# Varying a nanobody against Vibrio cholerae ApaG

The nanobody covers a surface of Vibrio cholerae ApaG built mostly from beta strands, with adjoining loops and a short helix. This surface offers exposed backbone, small hydrophobic patches and scattered charges. All structures and binding effects described here are computed rather than measured.

Target sequence: MDVSLPCIKIQVQTRYIEEQSNPEYQRFVFAYLITIKNLSSQTVQLMSRRWLITDADGKQTVVEGDGVVGEQPRIKANDEYTYSSGTALDTPVGVMQGQYLMIDEQGESFTVEIEPFRLAVPHVLN

Starting nanobody: QVQLVESGGALVQPGGSLRLSCAASGFTVSDSYIRWYRQAPGKEREWVATIGPFGLSIAYEDSVKGRFTISRDDARNTVYLQMNSLKPEDTAVYYCAKLSSWLDPVPGKLSWGQGTQVTVSS

The two are predicted to dock like this:
Amino acid sequence: MDVSLPCIKIQVQTRYIEEQSNPEYQRFVFAYLITIKNLSSQTVQLMSRRWLITDADGKQTVVEGDGVVGEQPRIKANDEYTYSSGTALDTPVGVMQGQYLMIDEQGESFTVEIEPFRLAVPHVLN
Amino acid sequence: QVQLVESGGALVQPGGSLRLSCAASGFTVSDSYIRWYRQAPGKEREWVATIGPFGLSIAYEDSVKGRFTISRDDARNTVYLQMNSLKPEDTAVYYCAKLSSWLDPVPGKLSWGQGTQVTVSS
């Protein structure tokens, strides 16, 4: 069994933030709460993120940079790290997906994929 | 202009409790990412606790989990750190800090208060 890397599980919860949104001016703000679970036997460090954000008009925006919310957290074996951030869309619905770049205890890098998740104003599609 | 003013630091015996306050001006704490850090003599400043916007996330460094509680009072525009079961290793200057933006892209820049001294000794 290869126990070196990386059994990392990503859980995402989303929320529409009405208080910072303005639909009249096509601004729809969403929070995403991400839990990064390190199921591996090593400490890993999150180095950078890349997001692909697709709105309902098909416009794609790429966001990338070092860390998350100003940090490059080290996540111990069998531990987790939770953070929240957000993005603004021009449409009431969109999809977000991406990846984290991480390093293991030997400094070797690896990528963790974040499967597409939906951002939507409640009841827009129903 | 963003300002953060910490208060409530004191000398306290091991096992004691303190509540630190971080009074904010120039921004609203309820929609902000606020963190507590501490710096012991000769050590790097280390993260202690975080409260995210809209109650979306609260997190603690391992050594303080179960002993410290971060909270906020929106009416007073103030963030608190309730510290219970204090230990000598909790001795440090405690700082609160505001992350410049919680929306991605997040620039990662912190605005700092001037700190408040907590001393835990018998």

Numbering is sequential along each chain and follows no antibody scheme. Each variant is ranked against the parent sequence, meaning the best design so far.

## Trial 1: Asp31Thr/Ser57His/Val106Tyr

Asp31Thr/Ser57His/Val106Tyr leaves predicted binding essentially unchanged and is not kept. In CDR2, His57 retains serine's hydrogen bond to target Ser84 and adds packing against target Leu33, Thr82 and Tyr83. Hydrogen bonds lost at binder positions 31, 33 and 104 may offset that gain.

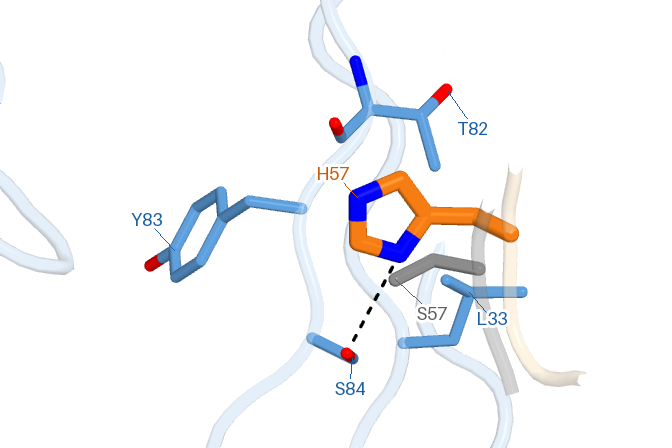
Ser57His, with the old side chain in gray, the new one in orange, and target Leu33, Thr82, Tyr83 and Ser84 in blue. Here and below, any dashes link polar atoms that lie close in one sampled model; only those that persist from model to model count as bonds in the text.

## Trial 2: Phe54Gln/Asp104Phe/Pro105Trp

The Phe54Gln/Asp104Phe/Pro105Trp variant is expected to be a far weaker binder, and it cannot be placed reliably on ApaG. In the parent sequence, Asp104 of CDR3 forms a salt bridge with target Arg49 and hydrogen bonds with target Tyr32 and Trp51. A phenylalanine side chain can do neither, although the other replacements may share the blame.

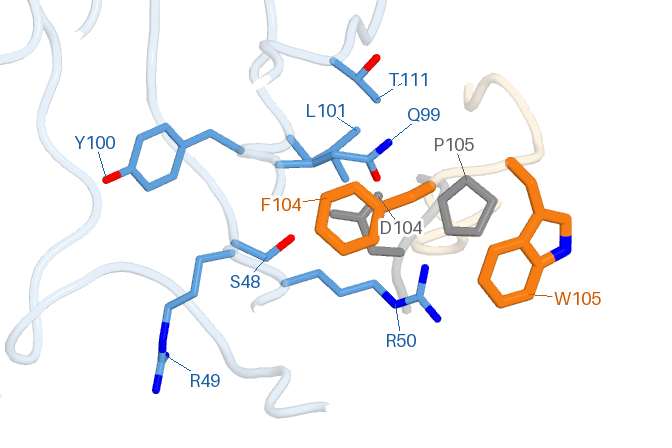
Asp104Phe/Pro105Trp near target Arg49, Arg50 and Tyr100, with the old binder superimposed on the new pose.

## Trial 3: Ser57Leu

With Ser57Leu, predicted binding is slightly improved, and this variant becomes the parent sequence. The binder trades a hydrogen bond to target Ser84 for packing against target Leu33, Thr82 and Tyr83. Covering this partly nonpolar patch seems narrowly to outweigh the losses, which include a salt bridge from binder Asp62 to target Lys76.

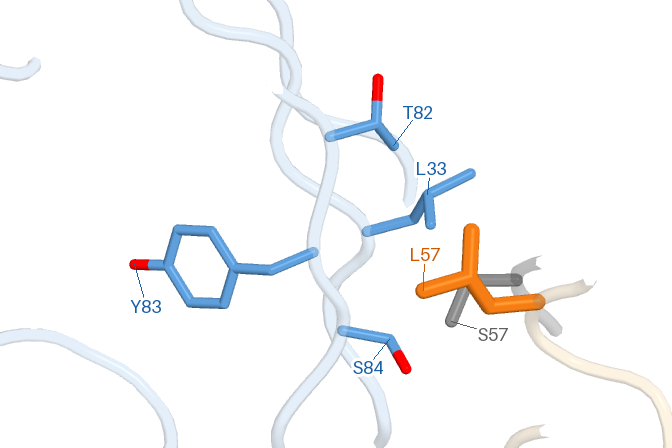
Ser57Leu beside target Leu33, Thr82, Tyr83 and Ser84.

## Trial 4: Tyr33Thr/Arg35Val/Phe54Met

Predicted binding is greatly reduced by Tyr33Thr/Arg35Val/Phe54Met, and no dependable complex emerges. In CDR1, Arg35 ordinarily pairs with target Glu71 and donates a hydrogen bond to the backbone of target Val69. Valine lacks that chemistry, but the loss of the binder's aromatic rings at 33 and 54 could also matter.

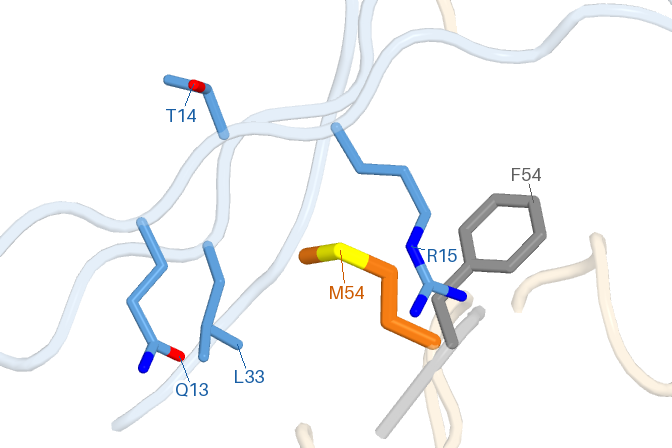
Phe54Met near target Gln13, Thr14, Arg15 and Leu33, with the old binder superimposed on the new pose.

## Trial 5: Asp31Tyr/Phe54Lys/Leu57Asp

Asp31Tyr/Phe54Lys/Leu57Asp is expected to give a much weaker binder, whose position on the target is uncertain. In the parent sequence, Phe54 rests against target Ile17, Glu19 and Gln20, while Leu57 covers the patch around target Tyr83. Charged side chains may be costly to bury there, though no replacement is tested alone.

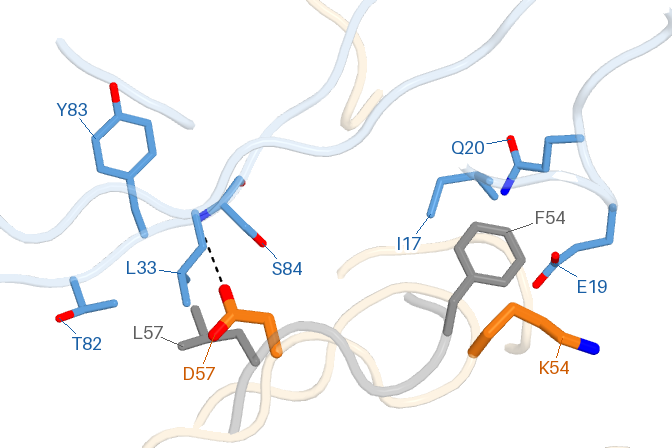
Phe54Lys/Leu57Asp with target Ile17, Glu19, Gln20, Leu33 and Tyr83.

## Trial 6: Pro105Leu

Pro105Leu makes no appreciable difference to predicted binding, so the parent sequence stands. Proline and leucine alike only graze target Arg49 and Val63, which suggests that the extra hydrophobic bulk finds little to cover.

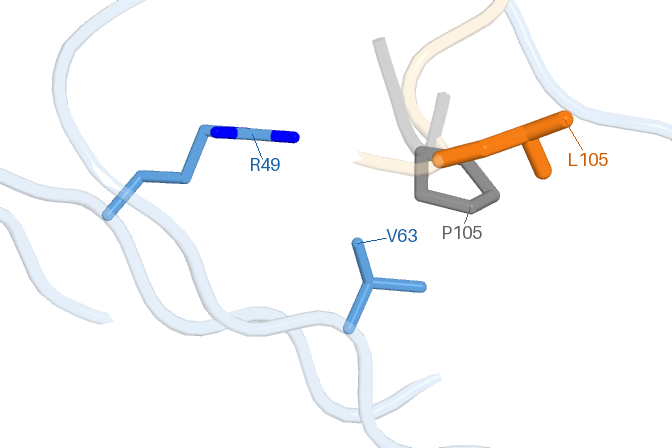
Pro105Leu beside target Arg49 and Val63.

## Trial 7: Gly55Trp/Trp102Leu/Gly108His

For Gly55Trp/Trp102Leu/Gly108His, predicted binding is reduced. Binder Leu102 preserves the backbone hydrogen bonds to target Ser85 and Gly86 but loses tryptophan's packing against target Val29, Ala31 and Gly86. Binder Trp55 spreads over the strands around target Arg15 and Leu33, and binder His108 reaches target Val69 and Gly70. These additions may fail to compensate for the missing ring at 102.

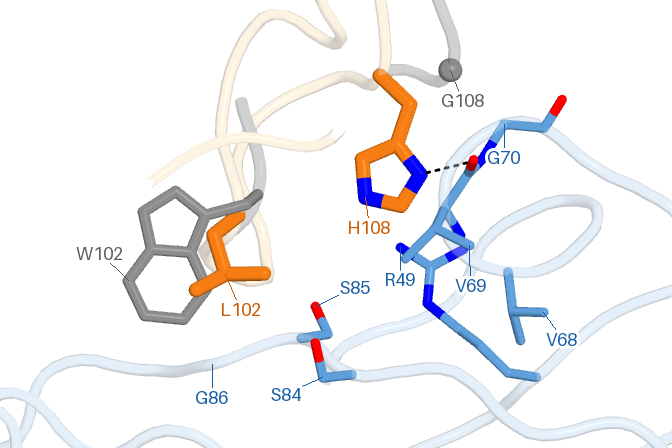
Trp102Leu/Gly108His with target Val69, Gly70, Ser85 and Gly86.

## Trial 8: Trp102Gln

Trp102Gln alone sharply reduces predicted binding and leaves no trustworthy bound arrangement. This isolates binder Trp102 as important. Its broad ring probably suits the small target residues Ala31, Ser85 and Gly86 in a way that flexible, polar glutamine cannot.

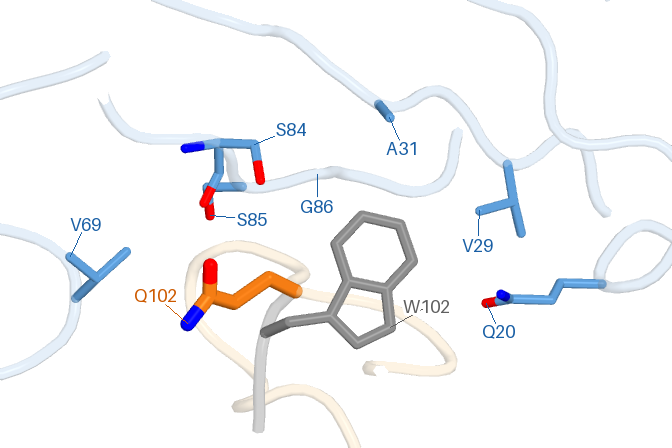
Trp102Gln with target Val29, Ala31, Ser85 and Gly86.

## Trial 9: Leu57Val/Asp104Met/Gly108His

A weaker binder is expected from Leu57Val/Asp104Met/Gly108His. Binder Met104 keeps the backbone hydrogen bond to target Gly86 and lies against target Tyr32 and Trp51. However, aspartate's hydrogen bonds to those aromatics disappear, as does its salt bridge to target Arg49. The site appears to prefer a carboxylate, although the accompanying replacements cloud that inference.

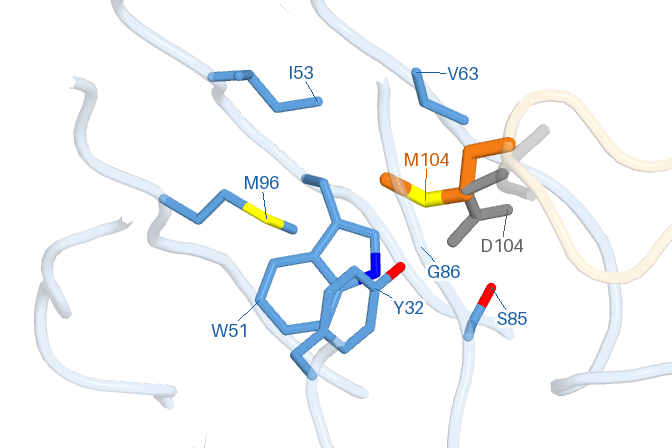
Asp104Met among target Tyr32, Trp51, Val63 and Gly86.

## Trial 10: Tyr33Asn/Leu57Glu/Val106Tyr

Predicted binding stays about level with Tyr33Asn/Leu57Glu/Val106Tyr, which is not carried forward. Binder Glu57 exchanges leucine's packing for hydrogen bonding and contact with target Ser84, perhaps an even trade. Binder Asn33 gives up tyrosine's contact with target Val69, suggesting that this ring is dispensable.

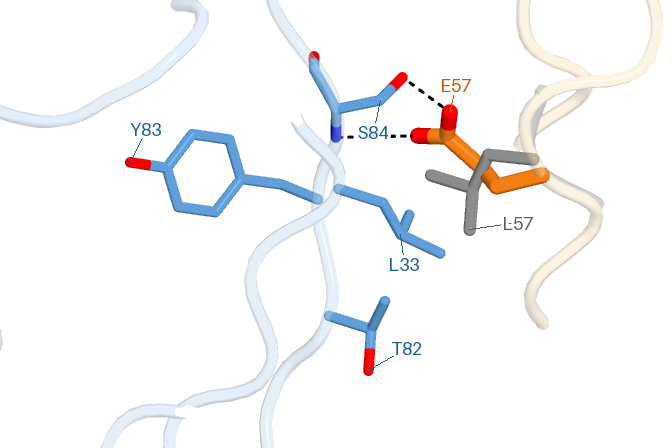
Leu57Glu beside target Leu33, Thr82, Tyr83 and Ser84.

## Trial 11: Asp31Ser/Tyr33Asp/Val106Tyr

The Asp31Ser/Tyr33Asp/Val106Tyr variant is expected to be a stronger binder and becomes the parent sequence. Its Ser31 only brushes target Gln20, its Asp33 loses the packing against target Val69, and its Tyr106 scarcely reaches target Arg49. The contacts do not explain the improvement.

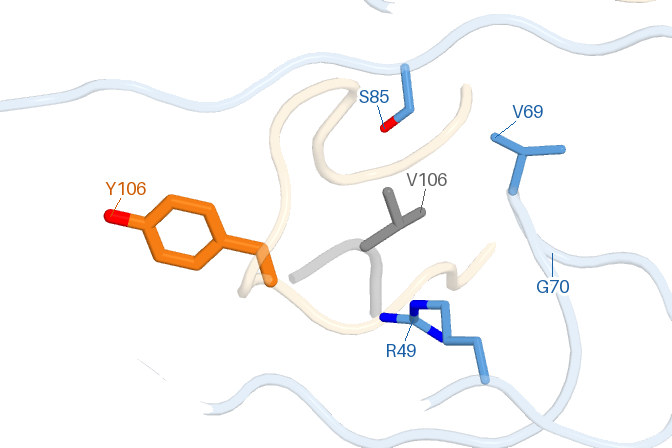
Val106Tyr with target Arg49, Val69, Gly70 and Ser85.

## Trial 12: Leu56Tyr/Asp104Ser/Gly108His

With Leu56Tyr/Asp104Ser/Gly108His, predicted binding is greatly reduced. Binder Ser104 still hydrogen-bonds to target Tyr32 but loses the links to target Trp51 and Arg49. Binder Arg35 also loses its salt bridge to target Glu71. These polar losses plausibly outweigh the new contacts made by binder Tyr56 and His108.

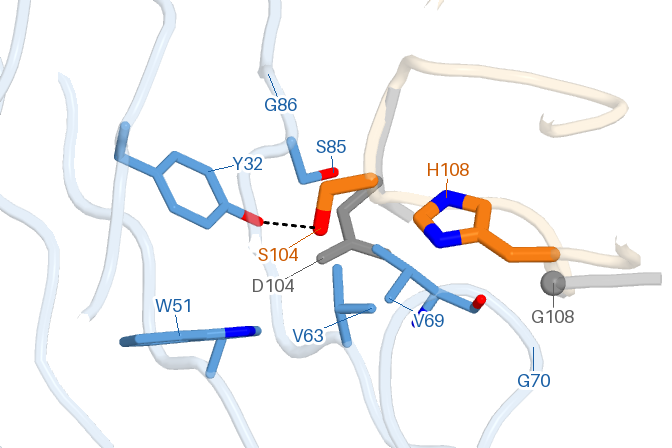
Asp104Ser/Gly108His with target Tyr32, Trp51, Val69 and Gly70.

## Trial 13: Ser30Tyr/Ser31Thr/Gly52Ala

Predicted binding is improved by Ser30Tyr/Ser31Thr/Gly52Ala, and all three replacements enter the parent sequence. Binder Tyr30 hydrogen-bonds to target Glu19, whereas the shorter serine makes no lasting contact. Binder Thr31 and Ala52 touch the target only lightly, while binder Trp102 gains a hydrogen bond to target Ser84. The new bonds may help, but no single replacement can take the credit.

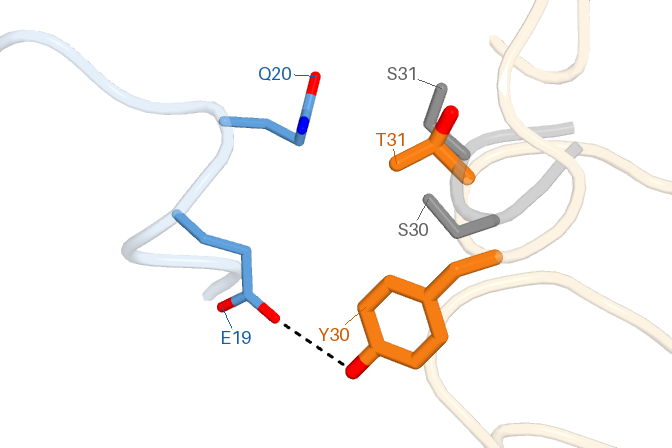
Ser30Tyr/Ser31Thr beside target Glu19 and Gln20.

## Trial 14: Leu57Gly/Ser100Glu/Gly108Ala

Leu57Gly/Ser100Glu/Gly108Ala leaves predicted binding roughly unchanged and is set aside. Binder Gly57 loses the packing against target Thr82 and Tyr83, and binder Tyr30 loses its hydrogen bond. The other replacements add little contact, but a restored salt bridge from binder Asp62 to target Lys76 may compensate.

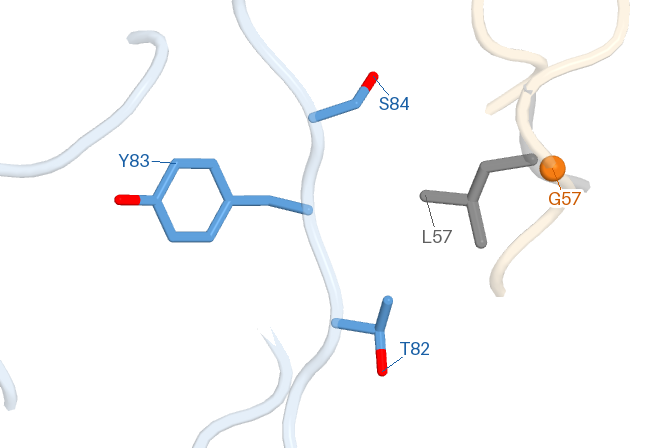
Leu57Gly beside target Thr82, Tyr83 and Ser84.

## The resulting sequence

The best design is the trial 13 variant, which differs from the start by Ser30Tyr/Asp31Thr/Tyr33Asp/Gly52Ala/Ser57Leu/Val106Tyr. It is expected to be a far stronger binder than the starting nanobody, and its interface is modelled with confidence.

Final sequence: QVQLVESGGALVQPGGSLRLSCAASGFTVYTSDIRWYRQAPGKEREWVATIAPFGLLIAYEDSVKGRFTISRDDARNTVYLQMNSLKPEDTAVYYCAKLSSWLDPYPGKLSWGQGTQVTVSS

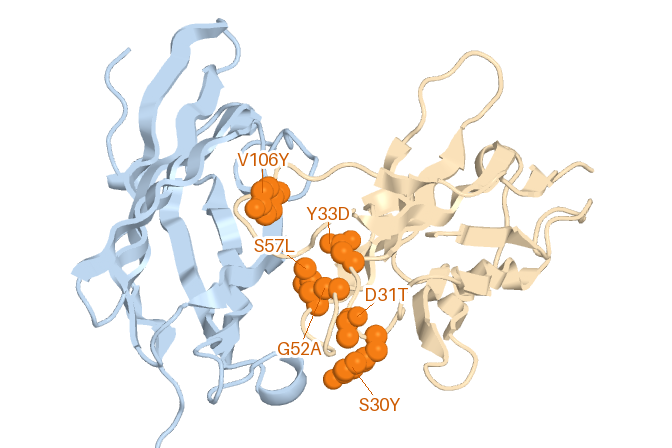
The whole final complex, with ApaG in pale blue, the nanobody in pale orange and the side chains that differ from the start as orange spheres.

## What ApaG wants from a binder

The predictions favor a CDR3 whose backbone pairs with target Ser85 and Gly86. They most clearly support a large aromatic, tryptophan, at binder position 102. They also favor aspartate at binder position 104, facing target Arg49, Tyr32 and Trp51, and arginine at binder position 35, facing target Glu71, although that evidence comes from combined replacements.

In CDR2, the predictions lean toward hydrophobic side chains: Phe54 against target Ile17, Leu56 against target Ala31 and, mildly, leucine at the fairly tolerant position 57. Tyr30, Thr31, Asp33, Ala52 and Tyr106 in the binder are supported only in combination.

The predictions argue against shrinking binder Trp102, removing the charge at binder position 35 or 104, or replacing binder Phe54. Added contact is also no guarantee: every variant with binder His108 gains interactions there, yet each also alters position 102 or 104 and is expected to bind more weakly.